# Tuning an antibody Fv against a phage regulatory protein

The target was a phage regulatory protein from Methylovorus glucosotrophus, possibly a single domain of it. Its site combined a hydrophobic, largely helical patch with polar loops around the rim.

Target sequence: MFRMDKHQKNVVDQVISLIEGGRPALAAALDISEQAIHKWVKSGRIPTERVRDVEELINFQITRYEMRPDIYGTQPENKAA

Starting Fv: VH: QVQLVQSGAEVKKPGSSVKVSCKASGGAVDYIAISWVRQAPGQGLEWMGWIEMLSGKANYAQKFQGRVIITADESSNTAYMELNSLKSEDTAVYYCAKIHRIRLKGLGGYIFLASEIWGQGTMVTVSS VL: DIVLTQTPLSLPVSLGDQASISCRSSQSLLDSNGNTFLHWYLQKPGQSPKLLIYKVSNRASGVPDRFSGSGSGTDFTLKISRVEAEDLGVYFCSQIDLDGRFTFGAGTKLELK

Computed backbone of the complex, before any changes:
């Protein structure tokens, strides 16, 4: 079952919700400012250059295909559970 | 972005102790961990331990367990490494480095990223 | 504790050569979360170590594409396709486990013939 099924959150909000300590913890882990995270939240998009880092950081619970389908396309069928 | 600045070089006698400081500034310092690594002249890198800045919880390499004390002063964002009962073989450059770590809700343990931020190093010379 | 064994310990080269450095672990580095936290650092004389490759094969920011990492389980390799003068120094592999314990290899000195 998808862990975030109760709200129509953008993918950035979904990533943040997986992390103990929220936005400050994410910013510290990526070594960027909280203002940068705020911009991601407002746009609903993770920058192209950060997608792989974020995907790995959250242990692939949200994939690059979910974060930026405009770049990576549709997830290959055999990886869906 | 976090920056790490270490205390100055020290010359010590065998049997004494040394306490090296590592001040973290900038960024979200509460969510970082500080690792301590040393390097004897002409030798490789040797991990000593790390501390979580927020909790003060330390984790030590087995070789240094009982000789090293790693602490944090949250109010000054400074980590300390104290090495006791010094011997000449403890002559080394001592580095602190930031560990990028995160905990995910519902996942056991930490996800660790490689450190890209190192202090400048502190030379500790132990001689009679 | 996990032991990382690097070979060779010294690697003399000419500029433009391909270089290959091995790191072998005493046990598998694939952790229970599916990650392999095997990293490569370059230390130039008088400097702190700098991250080169993280998680086996990922180049750190600003690292040229002539550097590549590969491997799995217990056997890992760093390759430099065309050695340049700025690449000279000591290369270390390292690992971190789920408990936050680090191990470093002994280092491989990349030096001119």
């Amino acid at each position: 079952m998808f862990r975030m099924d109760k709200h129509q959150k953008n993918v950035v909000d979904q990533v943040i919700s997986l992390i103990e300590g929220g936005r400050p913890a994410l910013a510290a882990a990526l070594d960027i400012s909280e203002q940068a995270i705020h911009k991601w939240v407002k746009s609903g998009r993770i920058p192209t250059e950060r997608v792989r880092d974020v995907e790995e950081l959250i242990n692939f619970q949200i994939t690059r295909y979910e974060m930026r389908p405009d770049i990576y396309g549709t997830q290959p069928e055999n990886k869906a559970a | 972005q976090v920056q790490l600045v270490q205390s100055g070089a020290e010359v010590k006698k065998p049997g004494s102790s040394v306490k090296v400081s590592c001040k973290a500034s900038g960024g979200a310092v509460d969510y970082i961990a500080i690792s301590w690594v040393r390097q004897a002249p002409g030798q490789g890198l040797e991990w000593m331990g790390w501390i979580e800045m927020l909790s003060g919880k330390a984790n030590y390499a087995q070789k240094f367990q009982g000789r090293v004390i790693i602490t944090a002063d949250e109010s000054s964002n400074t980590a300390y490494m104290e090495l006791n009962s010094l011997k000449s073989e403890d002559t080394a450059v001592y580095y602190c480095a930031k560990i990028h770590r995160i905990r995910l809700k519902g996942l056991g343990g930490y996800i660790f990223l490689a450190s890209e931020i190192w202090g400048q190093g502190t030379m500790v010379t132990v001689s009679s | 504790d996990i032991v990382l064994t690097q070979t060779p310990l010294s690697l003399p080269v000419s500029l433009g050569d391909q270089a290959s450095i091995s790191c072998r672990s005493s046990q598998s580095l694939l952790d229970s979360n599916g990650n392999t936290f095997l990293h490569w650092y370059l230390q130039k004389p008088g400097q702190s170590p700098k991250l080169l490759i993280y998680k086996v094969s990922n180049r750190a920011s600003g690292v040229p594409d002539r550097f590549s990492g590969s491997g799995s389980g217990t056997d890992f390799t760093l390759k430099i396709s065309r050695v340049e003068a700025e690449d000279l120094g000591v290369y270390f592999c390292s690992q971190i486990d789920l408990d936050g314990r680090f191990t470093f290899g002994a280092g491989t000195k990349l030096e001119l013939k």

All structures and binding outcomes here were computed, and none was measured. Numbering is sequential along each chain. Antibody residues are marked heavy or light, and the rest belong to the target.

Initially, heavy CDR-H3 covered target Ile19, Ala29, Leu57 and Ile58 and paired its backbone with Leu18 and Glu20, while the light chain met Glu56 and Asn59. Each candidate was made from the template, the best design so far.

## 1. Heavy H100N

Heavy His100, in CDR-H3, rested against target Ala29. The substitution was predicted to be beneficial and entered the template. Asparagine kept that contact, so a smaller polar side chain may simply have fitted better.

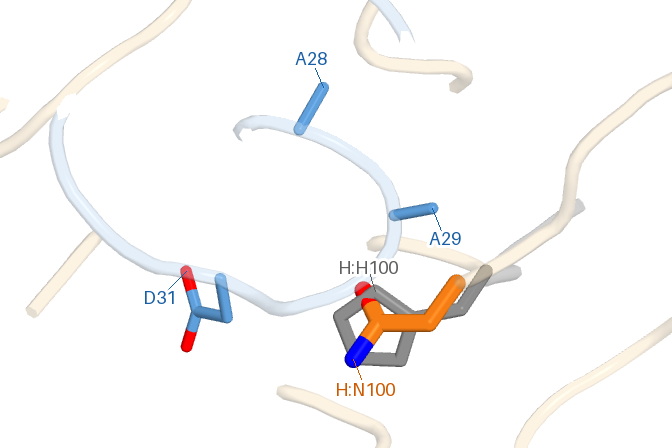
Heavy H100N, with the old side chain gray, the new one orange, and target Ala28, Ala29 and Asp31 blue. Dashes in these pictures mark polar contacts in a single prediction; only those that persist from model to model count as bonds in the text.

## 2. Heavy D30Y + K105G + L107N

Heavy Asp30 sat near the like-charged Glu34, heavy Lys105 lay along Ser17 to Glu20 with hydrogen bonds to their backbone, and heavy Leu107 touched Asn59. The candidate scored far below the template and could not be reliably placed on the target. Glycine may have loosened the backbone pairing, though its effect was not isolated.

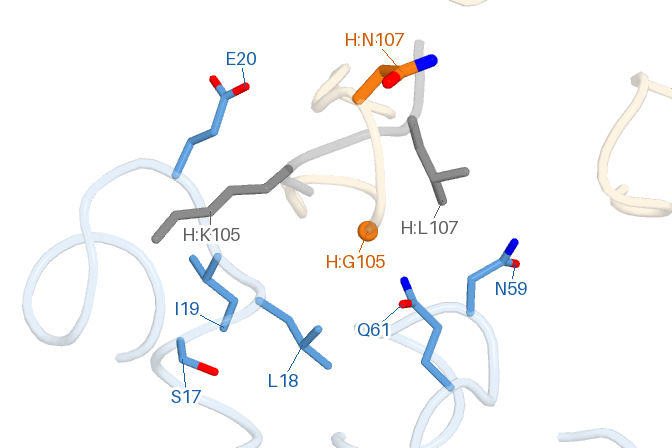
Heavy K105G + L107N, overlaid on the template's pose, near target Ser17 to Glu20 and Asn59.

## 3. Heavy A28W + heavy R103S + light N33L

Heavy Ala28 grazed Ile32 and Ser33, heavy Arg103 paired backbones with Glu20, and the backbone of light Asn33 hydrogen-bonded to Asn59. The predicted effect was strongly negative. No dependable binding geometry emerged, leaving the cause unresolved.

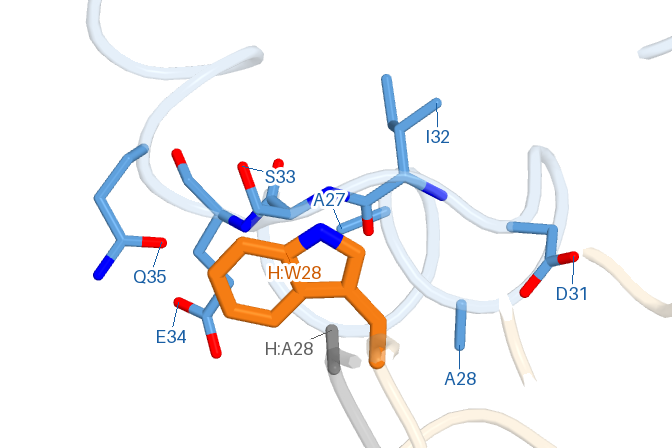
Heavy A28W, overlaid on the template's pose, beside target Ile32, Ser33 and Glu34.

## 4. Light N35F

Light Asn35, in CDR-L1, hydrogen-bonded to target Asn59. Its replacement was computed to be highly unfavorable. Phenylalanine touched Asn59 but could not supply the bond, while heavy Leu107 and Ile111 lost Asn59 and heavy Leu104 lost Ile19. The small amide probably helped seat both chains.

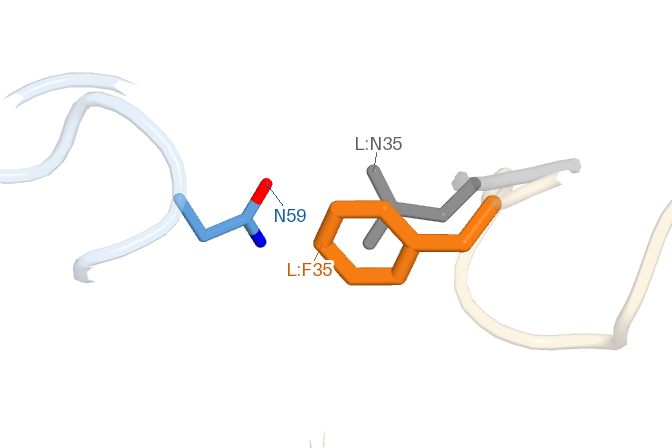
Light N35F beside target Asn59.

## 5. Heavy Y31F + heavy L113F + light Y54R

Heavy Tyr31 contacted Pro24 and Ala25, heavy Leu113 contacted Leu30 and Leu57, and light Tyr54, in the framework, brushed Glu56. This combination scored below the template.

Heavy Phe31 added Gly21, heavy Phe113 met Asp53, Glu56 and Leu57, and light Arg54 formed a salt bridge with Asp53. However, heavy Leu104 left Ile19 and heavy Ile111 left Leu57. Lost hydrophobic packing may have outweighed the polar gains.

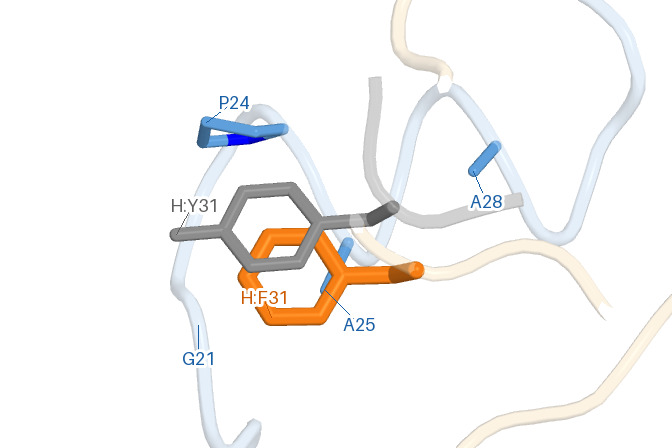
Heavy Y31F with target Gly21, Pro24 and Ala25.

## 6. Heavy A28Y + R101K + L113P

Heavy Ala28 skimmed Ile32 and Ser33, heavy Arg101 skimmed Ala29, and heavy Leu113 lay against Leu30 and Leu57. The set was predicted to be severely damaging, and the complex had no trustworthy arrangement. Proline restricts the backbone and could have distorted CDR-H3, but the other substitutions may have contributed.

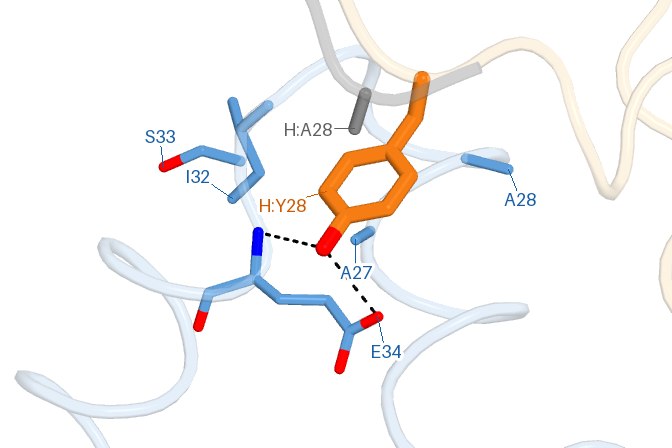
Heavy A28Y near target Ala27, Ile32 and Ser33.

## 7. Heavy I102V + R103K + G106N

Heavy Ile102 sat among Ile19, Ala25, Leu26, Ala29 and Leu57, heavy Arg103 paired with Glu20, and heavy Gly106 had no lasting contact. The candidate scored above the template and replaced it.

Valine retained Ile19 and Leu57, lysine preserved the backbone bond to Glu20, and heavy Asn106 gained a hydrogen bond to Gln61. Heavy Leu113 also reached Asp53. Pairing amides at the rim plausibly helped, although no substitution could be credited alone.

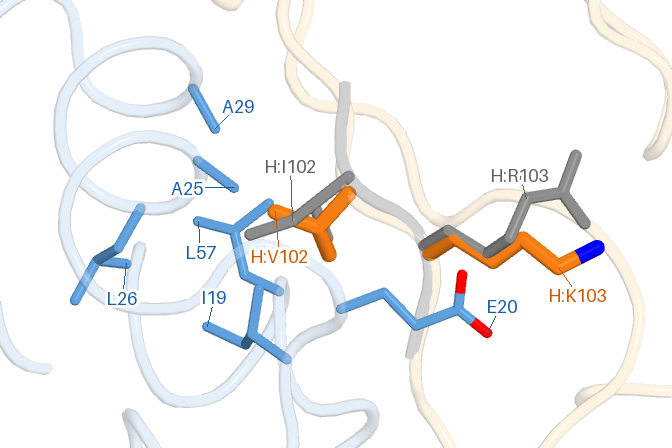
Heavy I102V + R103K with target Ile19, Glu20, Ala29 and Leu57.

## 8. Heavy I111Y

Heavy Ile111, in CDR-H3, spanned target Leu57 and Asn59. Tyrosine was predicted to be deleterious. It contacted Glu56 and Leu57, and light Asn33 and Asn35 lost their hydrogen bonds to Asn59. The larger ring may have displaced CDR-L1, a cost that a new bond from light Asn58 to Arg52 apparently did not offset.

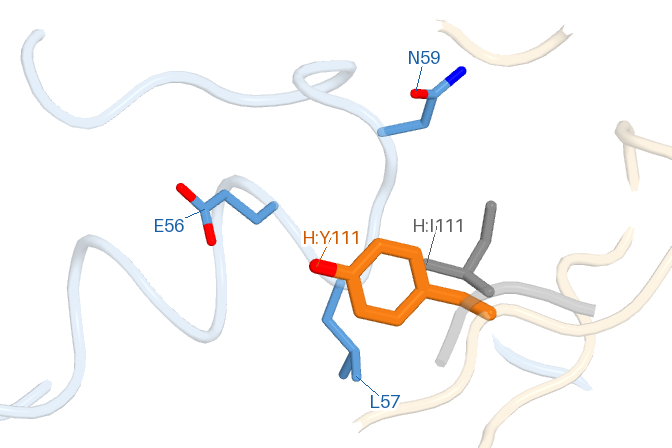
Heavy I111Y beside target Glu56, Leu57 and Asn59.

## 9. Heavy I111Y + light L30V + light N35R

Heavy Ile111 touched Leu57 and Asn59, light Leu30 had no stable target partner, and light Asn35 bonded to Asn59. The predicted effect was negative.

Tyrosine and arginine both hydrogen-bonded to Asn59, and arginine also reached Glu56 and Phe60. Light Asn33 exchanged its backbone bond to Asn59 for a different hydrogen bond. The original geometry here perhaps mattered more than extra contacts.

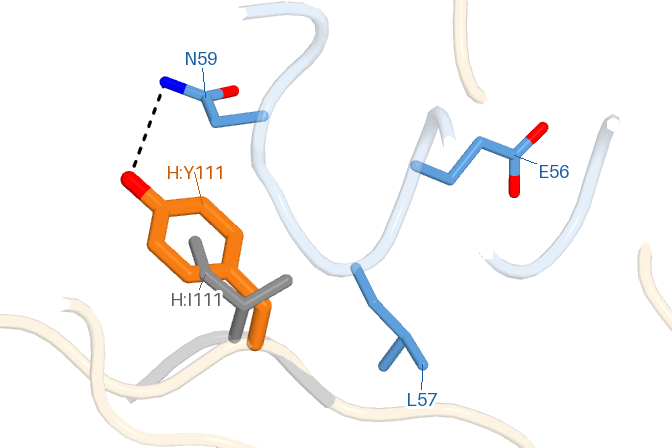
Heavy I111Y in this combination, with target Glu56, Leu57 and Asn59.

## 10. Heavy I111L

Here the isoleucine touching Leu57 and Asn59 became its isomer. The candidate scored far below the template. Leucine held Asn59 but lost Leu57, and heavy Leu113 lost Asp53. Together with the tyrosine result, this suggested that isoleucine's branched shape mattered beyond its hydrophobicity.

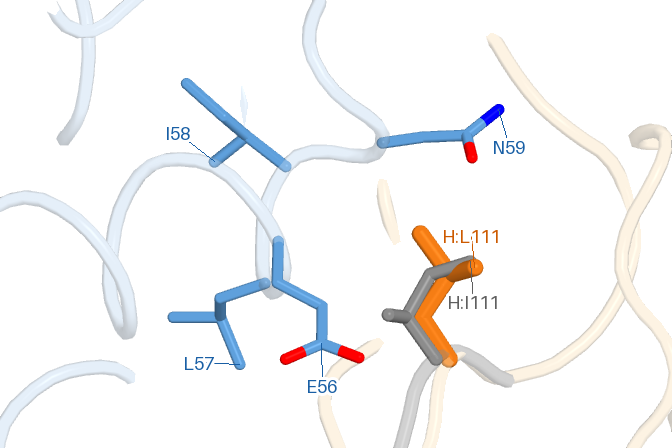
Heavy I111L with target Glu56 to Asn59.

## 11. Light N35R

Light Asn35, a hydrogen-bond partner of Asn59, now became arginine alone. This was computed to be strongly unfavorable. Arginine bonded to Asn59 and the Glu56 backbone, but light Asn33 lost its backbone bond and heavy Leu104 lost Ile19. As with phenylalanine, bulk probably disturbed the fit. Why candidate 9 suffered less remained unclear.

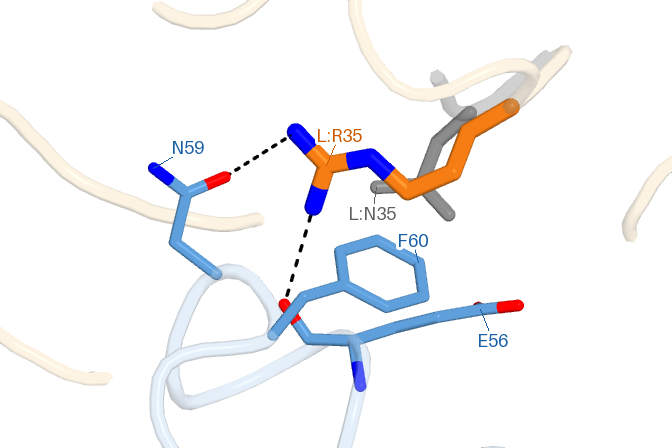
Light N35R, with the template overlaid on the new pose, near target Glu56, Asn59 and Phe60.

## 12. Heavy R101I

Heavy Arg101, in CDR-H3, made only glancing contact with Ala29. The substitution was predicted to be damaging. Isoleucine touched Ala29 just as lightly, and heavy Leu113 lost Asp53. These small differences did not clearly explain the result.

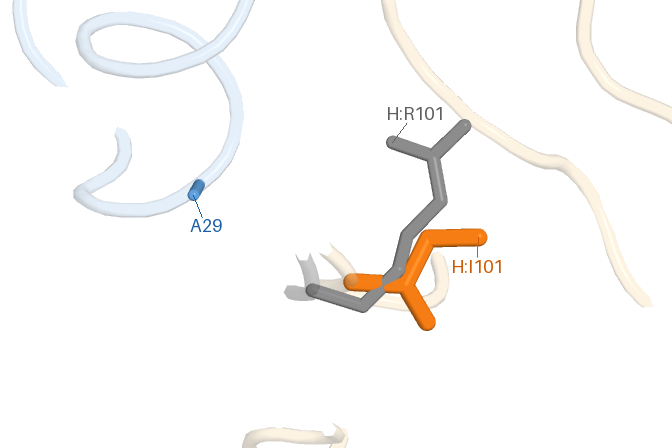
Heavy R101I near target Ala29.

## 13. Heavy L104I

Heavy Leu104 nestled against target Ile19 and Ile58. Isoleucine had a large negative predicted effect. It kept only Ile58, and heavy Leu113 again left Asp53. Branching closer to the backbone probably kept the side chain from spanning both target isoleucines.

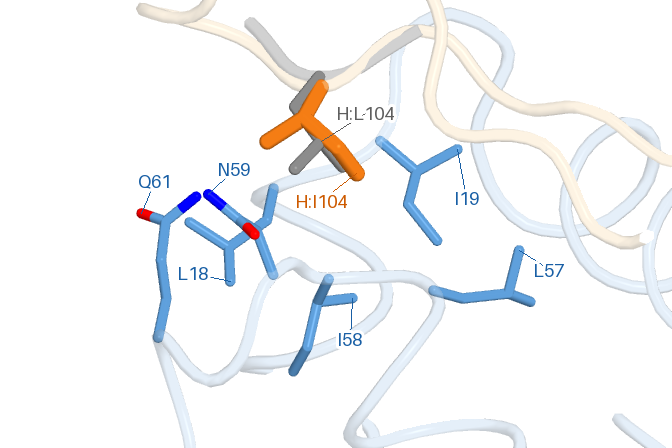
Heavy L104I among target Ile19, Leu57 and Ile58.

## 14. Heavy V29S

Heavy Val29, in CDR-H1, had no persistent target contact. Serine was predicted to be neutral and was not carried forward. Its new hydrogen bond to the Pro24 backbone may only have repaid the cost of shedding water.

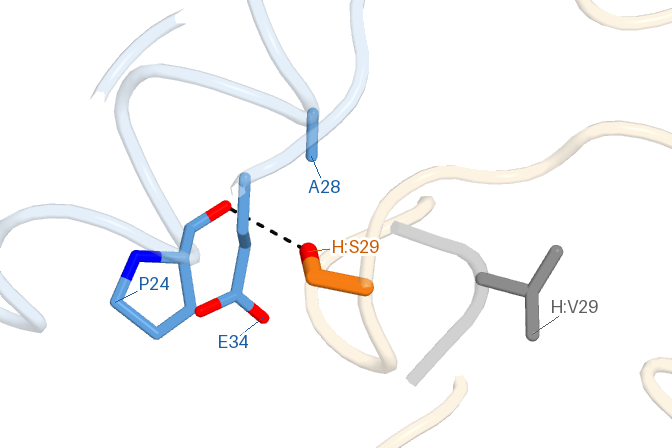
Heavy V29S with target Pro24, Ala28 and Glu34.

## 15. Heavy I32G

Heavy Ile32, also in CDR-H1, just reached target Ala28. Removing its side chain was predicted to be tolerated, and the template stayed unchanged. Glycine kept the faint contact, suggesting that the side chain contributed little. Heavy Leu113 traded Asp53 for Ala29, so losing Asp53 was not necessarily costly.

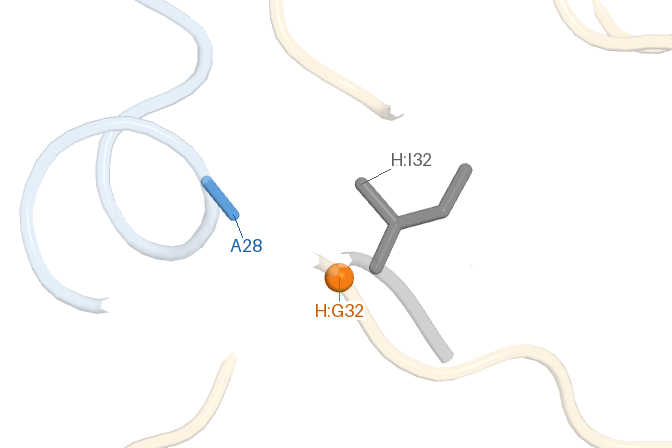
Heavy I32G beside target Ala28.

## 16. Heavy R101I + L113R + I117F

Heavy Arg101 grazed Ala29, heavy Leu113 touched Asp53 and Leu57, and heavy Ile117 touched Asp31. Together the substitutions were computed to be unfavorable.

Those contacts persisted, and salt bridges formed from heavy Arg113 to Asp53 and heavy Lys103 to Glu20, but heavy Leu104 lost Ile19. Heavy R101I had already scored below the template alone, so the other substitutions' effects remained uncertain.

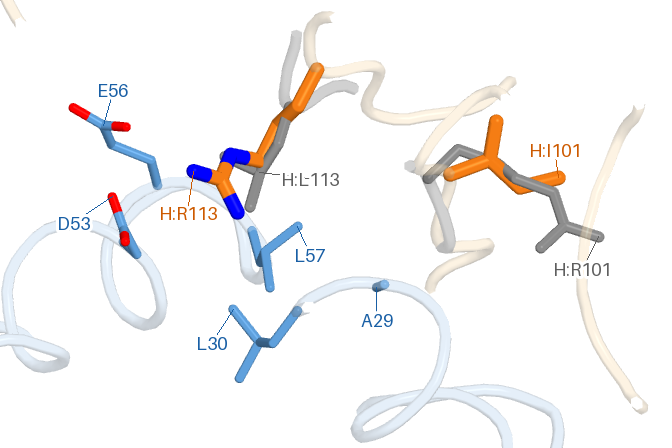
Heavy R101I + L113R with target Ala29, Asp53 and Leu57.

## 17. Heavy N100I

Heavy Asn100 lay against target Ala29. Isoleucine was predicted to be highly deleterious. It retained Ala29 while heavy Leu113 lost Asp53, so the contacts explained little. Since asparagine also outscored histidine, this spot near Asp31 seemed to prefer a compact polar group.

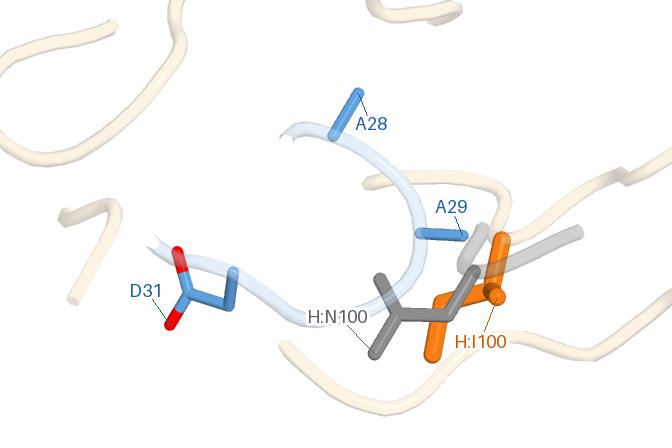
Heavy N100I near target Ala28, Ala29 and Asp31.

## 18. Heavy K105Y

Heavy Lys105 ran along Ser17 to Glu20, bonding to the Ser17 backbone and pairing backbones with Leu18. The candidate scored about level with the template and was not adopted. Tyrosine lost Ser17 but kept the pairing and the remaining packing, which probably mattered more than the charge.

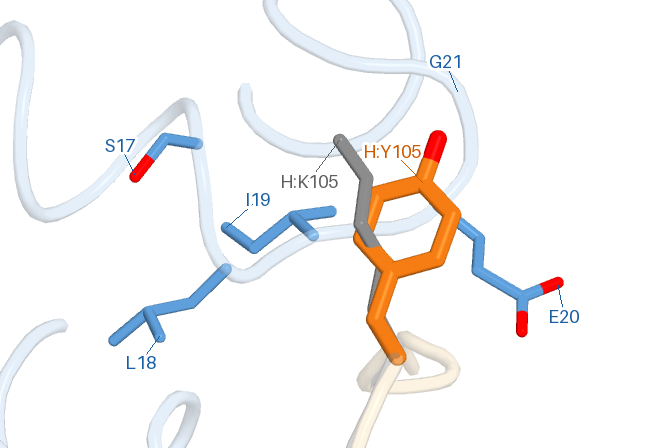
Heavy K105Y along target Ser17 to Gly21.

## The final design and what the target wants

The best design was candidate 7, which carried heavy H100N + I102V + R103K + G106N. It scored far above the start, and its interface was predicted with confidence.

Final Fv: VH: QVQLVQSGAEVKKPGSSVKVSCKASGGAVDYIAISWVRQAPGQGLEWMGWIEMLSGKANYAQKFQGRVIITADESSNTAYMELNSLKSEDTAVYYCAKINRVKLKNLGGYIFLASEIWGQGTMVTVSS VL: DIVLTQTPLSLPVSLGDQASISCRSSQSLLDSNGNTFLHWYLQKPGQSPKLLIYKVSNRASGVPDRFSGSGSGTDFTLKISRVEAEDLGVYFCSQIDLDGRFTFGAGTKLELK

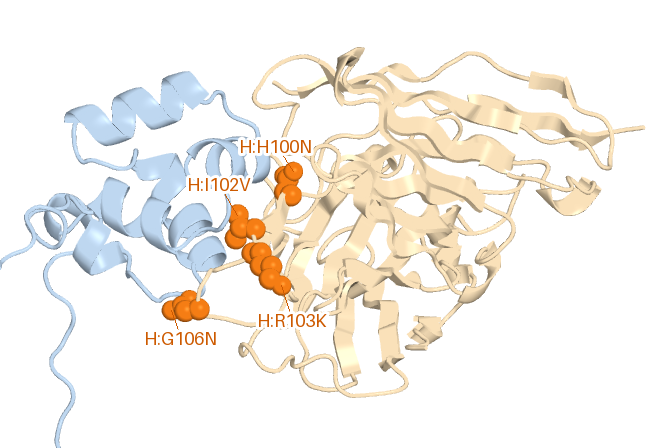
The final complex, with the target pale blue, the binder pale orange, and side chains that differ from the start as orange spheres.

The predictions favored precisely shaped aliphatic side chains over target Ile19, Leu57 and Ile58: leucine at heavy 104 and isoleucine at heavy 111, supported by heavy Val102 and Leu113. Heavy 103 and 105 supplied backbone pairing with Glu20 and Leu18, which survived exchanges between long or large side chains.

Around the rim, they favored small amides: heavy Asn100 against Ala29, light Asn35 bonding to Asn59 alongside the backbone of light Asn33, and possibly heavy Asn106 at Gln61.

They argued against bulky residues at light 35 or heavy 111, isoleucine at heavy 100 or 101, and swapping leucine and isoleucine at heavy 104 or 111. Added salt bridges and hydrogen bonds brought no net predicted gain when heavy Leu104 lost its hold on target Ile19.